# Fitting a minibinder to serine acetyltransferase

How can a small protein grip a surface where hydrocarbon side chains lie among amides, charges and exposed backbone? This site on serine acetyltransferase, made largely of loops, poses that problem: covering nonpolar groups is generally favorable, but polar groups that lose their water need new partners.

Target sequence: MIITKADLIEYLKADFGVQEMKYPLLSRLTLGENYAMFSYIKNLRYLEYYINKKQKLWDKVFYYYHLMKHRKKCLKYQINISPNTIGKGLLLMHPGFRRIGAYMKIGDYCTVLPMVLIGKKSPLSDTSCCVIGNHCYIGTGAIIMEPVTIGNNVIIAAGAVVTKDIPDNVVVAGNPAKVIKVLENVL

Starting minibinder, 65 residues: DYEEISWRTRYVRENDKGNKIYASQYLYENKKGERIIMYSAMELDKDGDAKIVEPDKDVEKYFDQ

Folding the sequences together gives this model.
């Protein structure tokens, strides 16, 4: 959670470090996707800071600035991430549909590819719960059916349909998603 | 604030149901450099369904290397 300016700097450094930008200035000037995705995340982190910090007189001005900017970027890129839901070192590759609701918790150093849908198993379900650990990779077109708890170091293959909790350190694939590999270590 | 810095997963045994048991060891470190070790286990059937289970009381023996 970003509370202090030091927290904000830590998150921004982690987010920049994973966003695979070889030439940041050139990417900015040419409107490259990697810059656009980092710009989305950067504004999101500022919004989180102004939500969580102790309020001072002018903080409401900065809050509304970053909120409006966030809303515009959500519409532009079709990425809707609620503040305070995803840890540091977030990697977004490409614009495209993701929606992360305020009740969701996703850990540090996760990658979220486009066309990821997280939703209830039934429209009649009263329970919304999505917890995803650290160092997870969520492949393009993955569907995650709530309620669900996904562990650390999980790879969700493209197009996988997750219907059950997933323990740490596995690769899952298919519909319904099944463990296809047990990951043995981090090098 | 502890952060995960490494982890290992080892195959342990097959249980009475014929399902495979895997154990994981996690190393955490805080900003002071203090470290803790945690363990977890999972049961994996032949169809690829997995669930979290309690690790063995002596689980650390599988990681003595």
């Amino acid at each position: 959670m970003i509370i202090t300016k030091a927290d904000l700097i830590e998150y921004l450094k982690a987010d920049f470090g994973v966003q695979e930008m070889k030439y940041p200035l050139l990417s900015r000037l040419t409107l490259g996707e990697n810059y656009a995705m980092f710009s989305y995340i950067k504004n999101l982190r500022y919004l989180e800071y102004y939500i969580n910090k102790k309020q001072k007189l002018w903080d409401k001005v900065f809050y509304y600035y970053h909120l409006m900017k966030h809303r515009k970027k959500c519409l532009k890129y079709q990425i809707n991430i609620s503040p305070n839901t995803i840890g540091k070192g977030l990697l977004l590759m490409h614009p495209g549909f993701r929606r992360i609701g305020a009740y969701m918790k996703i850990g540090d150093y996760c990658t979220v590819l486009p066309m990821v849908l997280i939703g209830k198993k039934s429209p009649l379900s009263d329970t919304s719960c999505c917890v995803i650990g650290n160092h997870c990779y969520i492949g393009t077109g993955a569907i995650i059916m709530e309620p669900v708890t996904i562990g650390n170091n999980v790879i969700i293959a493209a197009g996988a349909v997750v219907t059950k909790d997933i323990p740490d350190n596995v690769v899952v694939a298919g519909n319904p998603a099944k463990v296809i590999k047990v990951l043995e270590n981090v090098l | 604030d502890y952060e995960e810095i490494s982890w290992r997963t080892r195959y342990v045994r097959e249980n009475d149901k014929g399902n495979k048991i895997y154990a994981s060891q996690y190393l955490y470190e805080n900003k002071k450099g203090e470290r803790i070790i945690m363990y977890s286990a999972m049961e994996l059937d032949k169809d690829g369904d997995a669930k979290i289970v309690e690790p063995d009381k002596d689980v650390e023996k599988y990681f003595d290397q």

Nothing here is measured: structures and outcomes alike are computed predictions. Each candidate makes one or more swaps in the baseline, the best binder so far, and is judged against it.

## Candidate 1

Problem: What does Y22M, on the binder's second strand, do?

Solution: The modelled interface deteriorates. Binder Tyr22 rests against target Val182, whereas methionine finds no steady partner. Binder Thr9 picks up Val182 but loses target Glu184, including a backbone hydrogen bond, and binder Trp7 leaves target Val186. The ring may help position this whole stretch.

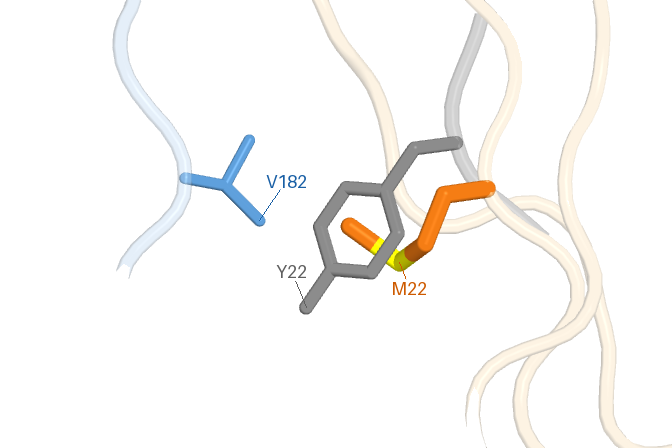
Y22M beside target Val182, with the old side chain gray, the new one orange and the target blue. In every panel, a dashed line is a polar contact in that particular model; the text counts only contacts that most of the models share.

## Candidate 2

Problem: E4R reverses a charge on the first strand. What follows?

Solution: The swap is predicted to be severely damaging. Binder Glu4 hydrogen-bonds to target Asn153, but with arginine the binder cannot be placed reliably. Added length or positive charge could be responsible.

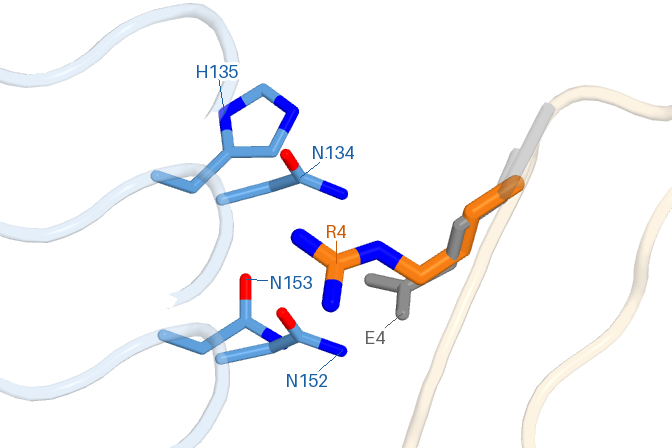
E4R laid onto the baseline's pose, near target Asn134, His135, Asn152 and Asn153.

## Candidate 3

Problem: How does T9N/M42F/I52T, spanning the first, third and fourth strands, fare?

Solution: It is expected to reduce affinity. Binder Asn9 keeps threonine's hydrogen bond to the target's Leu183 backbone but loses Glu184. Binder Phe42 covers target Pro167, Val170 and Val182, as methionine does, while Thr52 gives up most of isoleucine's contact with Pro167. Lost nonpolar packing may matter, though no swap is isolated.

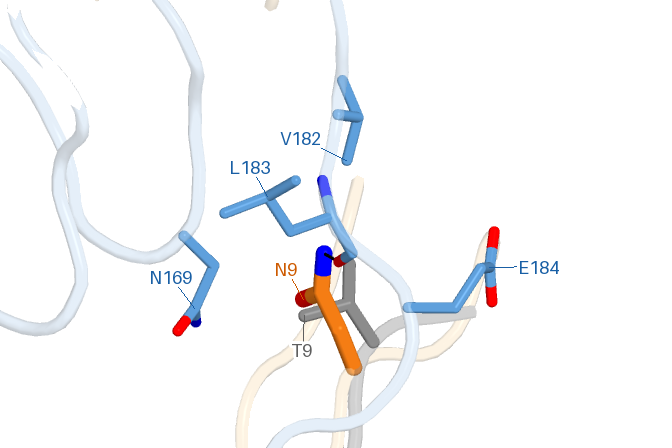
T9N among target Asn169, Val182, Leu183 and Glu184.

## Candidate 4

Problem: T9S removes a methyl group from the first strand. Does it matter?

Solution: Serine is predicted to be tolerated, without gain, so the baseline keeps Thr9. The hydrogen bond to the target's Leu183 backbone disappears, but contacts with target Asn169 and Glu184 survive, apparently sufficing.

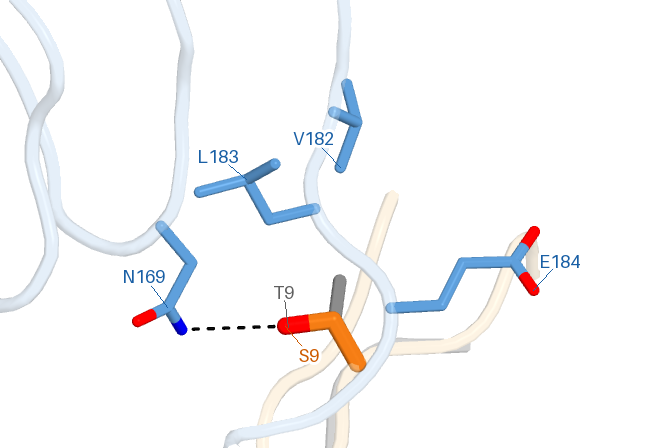
T9S with target Asn169, Val182, Leu183 and Glu184.

## Candidate 5

Problem: What comes of Y22L/D47E, in the second strand and a loop?

Solution: The pair is expected to hurt. Binder Leu22 only grazes target Val182, and binder Thr9 loses its hydrogen bonds to the target backbone at Leu183 and Glu184. Either acid at position 47 scarcely reaches target Lys178. The resemblance to Y22M suggests that losing the ring is the cause.

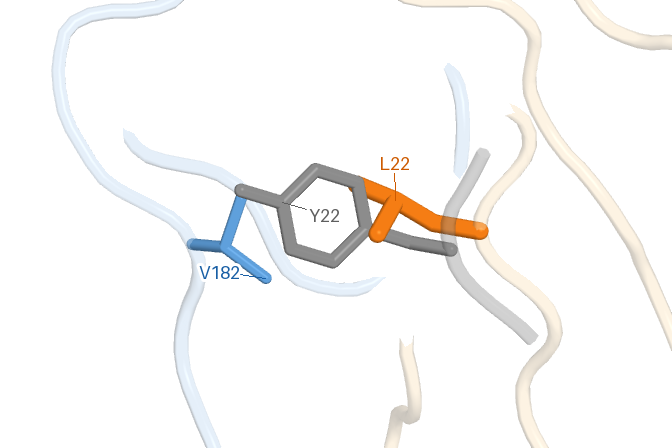
Y22L next to target Val182.

## Candidate 6

Problem: R8V/D49S removes charges from the first and fourth strands. With what result?

Solution: The modelled interface deteriorates sharply, leaving no dependable pose. In the baseline, binder Asp49 forms salt bridges with target Lys164 and Lys178, while binder Arg8 merely brushes target Glu184. Losing the bridges seems the likelier cause, although neither swap is tested alone.

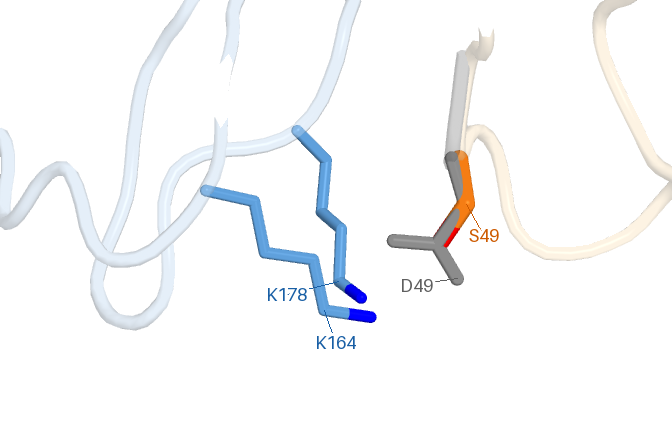
D49S laid onto the baseline's pose, near target Lys164 and Lys178.

## Candidate 7

Problem: What is the effect of E4M/T9N/S40K, on the first and third strands?

Solution: The modelled interface improves, and all three swaps enter the baseline. Binder Met4 lies against target His135, replacing glutamate's hydrogen bond to target Asn153. Binder Lys40 forms a salt bridge with target Asp168, which serine hardly reaches. Binder Asn9 contacts target Asn169 and keeps the bond to the Leu183 backbone.

The new packing and charge pair plausibly outweigh binder Trp7's lost contacts with target Glu184 and Val186, but the credit cannot be divided.

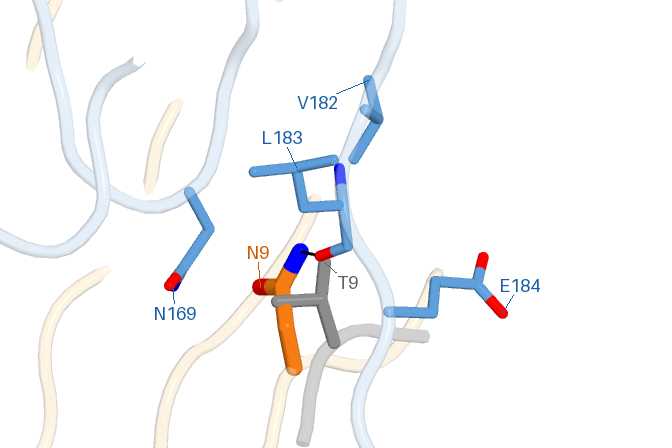
T9N alongside target Asn169, Val182, Leu183 and Glu184.

## Candidate 8

Problem: How does the third strand take M42K?

Solution: This swap is expected to reduce affinity greatly. Binder Met42 covers the target's nonpolar Pro167, Val170 and Val182. Lysine keeps the first two and hydrogen-bonds to the target's Asp168 backbone, but loses Val182. That bond probably cannot repay the cost of drawing a charge out of water onto a hydrophobic patch.

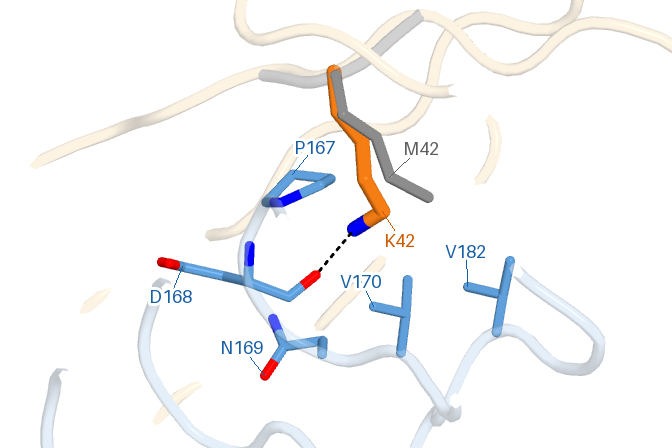
M42K among target Pro167, Asp168, Asn169, Val170 and Val182.

## Candidate 9

Problem: E3D shortens an acid on the first strand. What happens?

Solution: It is expected to help and is carried forward. Binder Asp3 retains the salt bridge with target Lys88 and stays near target Glu10, while approaching another like charge, target Asp108. Binder Met4 gains contact with target Asn152. The benefit may come from that neighboring fit, since the charges alone do not explain it.

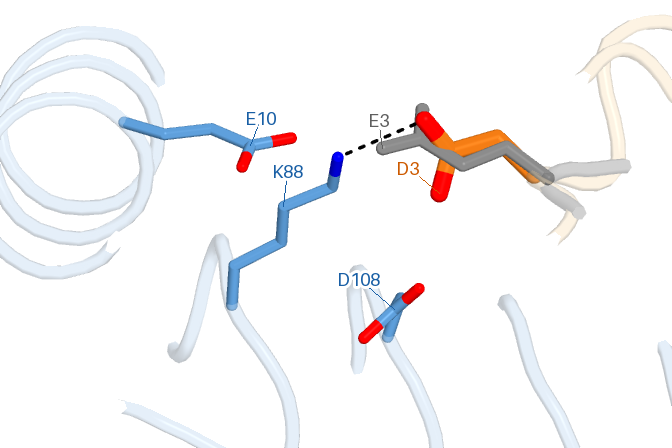
E3D with target Glu10, Lys88 and Asp108.

## Candidate 10

Problem: What does the charge reversal K51E do on the fourth strand?

Solution: The modelled interface is about as good as before, and the baseline stands. Binder Lys51 only skims target Pro167 and glutamate has no lasting contact, so this side chain probably contributes little.

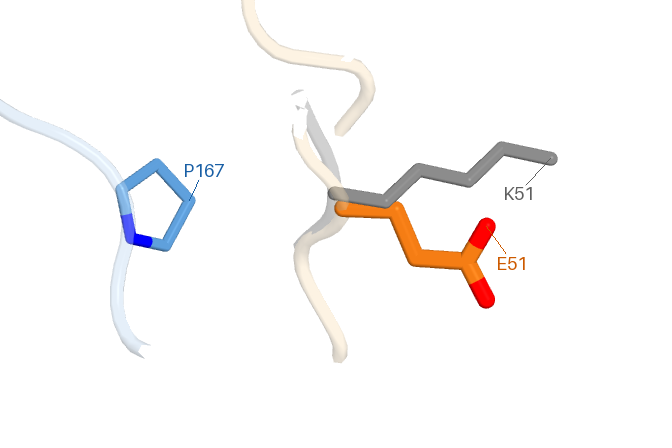
K51E near target Pro167.

## Candidate 11

Problem: M38E puts an acid on the third strand. How does it fare?

Solution: Glutamate is predicted to be advantageous and joins the baseline. Neither side chain touches the target steadily, so the contacts leave this gain unexplained.

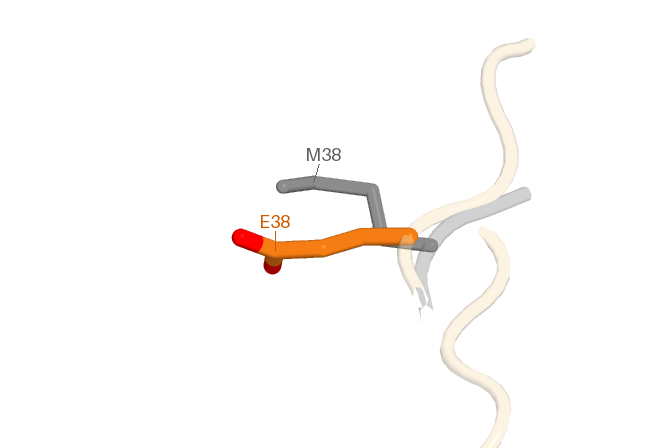
M38E, with no target residue close enough to draw.

## Candidate 12

Problem: What follows from Y22F/K40D, on the second and third strands?

Solution: Together they are expected to hurt badly. Binder Phe22 still meets target Val182, but Asp40 replaces the salt bridge to target Asp168 with two neighboring negative charges. Binder Tyr26 also loses contact with target Asn152. Repulsion is the likeliest explanation, though a cost from removing the hydroxyl at position 22 cannot be excluded.

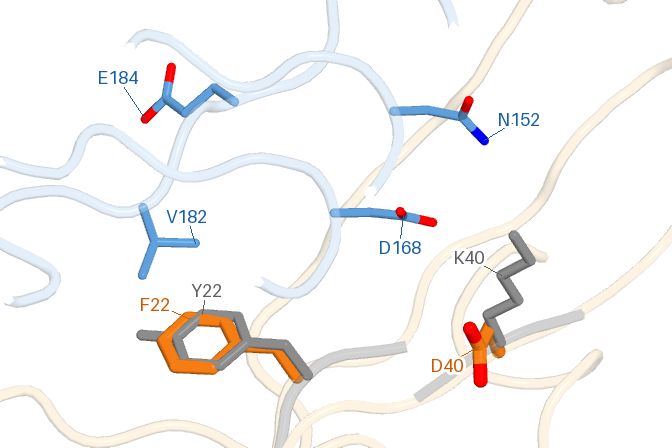
Y22F/K40D with target Asn152, Asp168, Val182 and Glu184.

## Candidate 13

Problem: Y11F/Y26T replaces tyrosines on the first and second strands. What is the outcome?

Solution: The pair is expected to enhance affinity, and both swaps are kept. Binder position 11 hardly meets target Glu184 with either ring. Binder Tyr26 lies against target Asn152 and Asp168 and hydrogen-bonds to Asp168 and Asn169, whereas threonine only grazes Asp168.

Binder Ser24 also loses its bond to target Asn169, while binder Tyr28 gains one to Asn152. Perhaps the smaller residue lets its neighbors settle better, but the contacts explain the gain poorly.

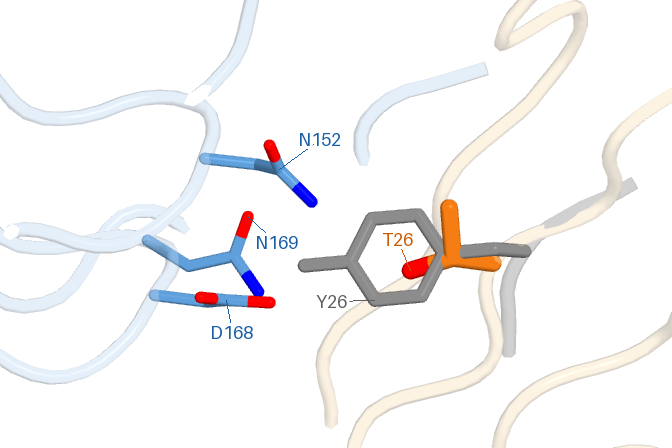
Y26T beside target Asn152, Asp168 and Asn169.

## Candidate 14

Problem: How does D1M/M4L/D47Q, affecting loop positions and the first strand, compare?

Solution: It is predicted to be damaging, so the baseline stays. Binder Met1 trades aspartate's proximity to target Asp7 for contact with target Tyr11. Binder Leu4 meets target Asn134, His135 and Asn152, just as methionine does, and position 47 remains at the fringe of target Lys178. These seemingly harmless changes reveal no clear cause.

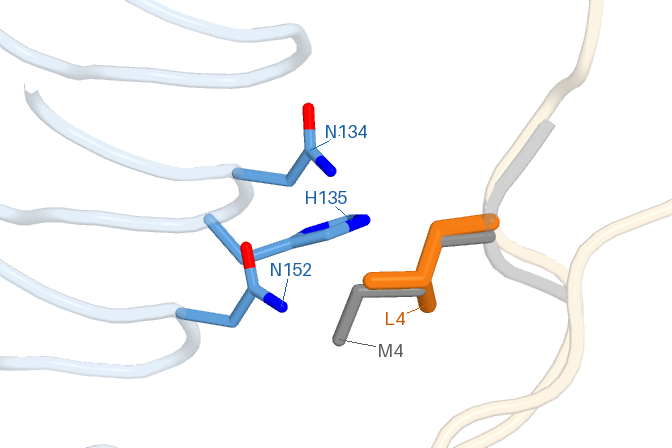
M4L with target Asn134, His135 and Asn152.

## Candidate 15

Problem: N9Q lengthens an amide on the first strand. What changes?

Solution: Expected affinity stays about level, and the swap is not adopted. Like asparagine, binder Gln9 contacts target Asn169 and bonds to the Leu183 backbone. It gains a bond to the Asn169 backbone but loses the backbone pairing with target Asn185. Binder Trp7 exchanges target His135 for Asn169, Leu183 and Glu184. Gains and losses appear to cancel.

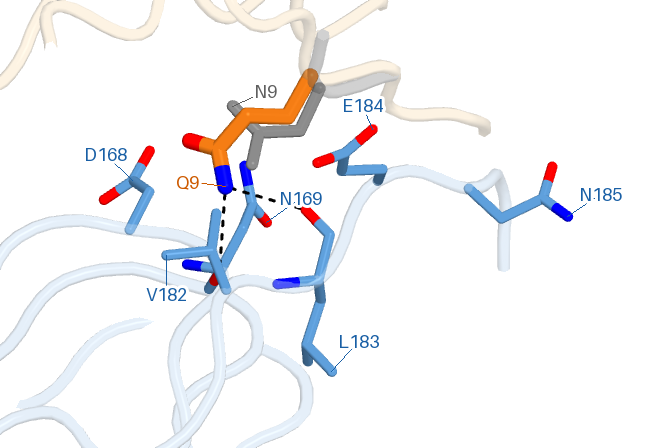
N9Q among target Asp168, Asn169, Val182, Leu183, Glu184 and Asn185.

## What this target wants

The best design is candidate 13, which accumulates E3D/E4M/T9N/Y11F/Y26T/M38E/S40K. Its modelled interface is greatly improved over the start and is predicted with confidence.

Final sequence: DYDMISWRNRFVRENDKGNKIYASQTLYENKKGERIIEYKAMELDKDGDAKIVEPDKDVEKYFDQ

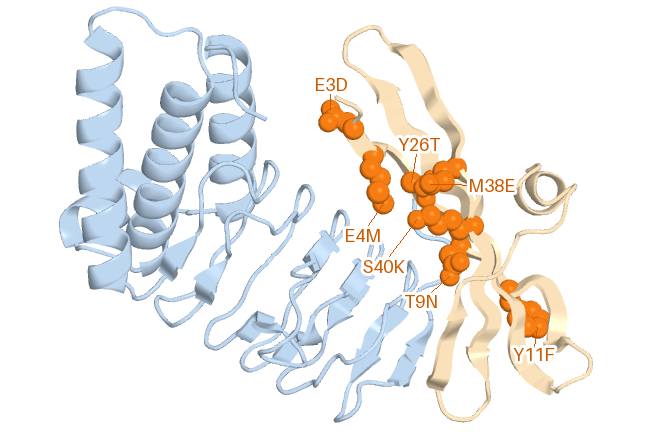
The final complex, with the target pale blue, the binder pale orange and side chains that differ from the start as orange spheres.

The predictions favor nonpolar cover for the target's Pro167, Val170, Val179 and Val182, supplied by binder Met42, Leu44, Ala50, Ile52 and the ring of Tyr22. Along the first strand, binder Met4 and Trp7 pack around target His135. Position 9 accepts several neutral polar side chains and, with binder Gly48, hydrogen-bonds to the target backbone.

They also favor complementary charges: binder Asp3 with target Lys88, binder Lys40 with target Asp168, binder Asp49 with target Lys178, and binder Lys31 with target Asp7 and Glu10. Of these binder positions, only 3 is tested alone, and 31 is never varied. Glutamate is preferred to methionine at binder position 38, for reasons unseen.

The predictions argue against lysine at binder position 42, arginine at 4 and losing the ring at 22. Less certainly, because those swaps come paired with others, they disfavor placing an acid at 40 or removing the one at 49.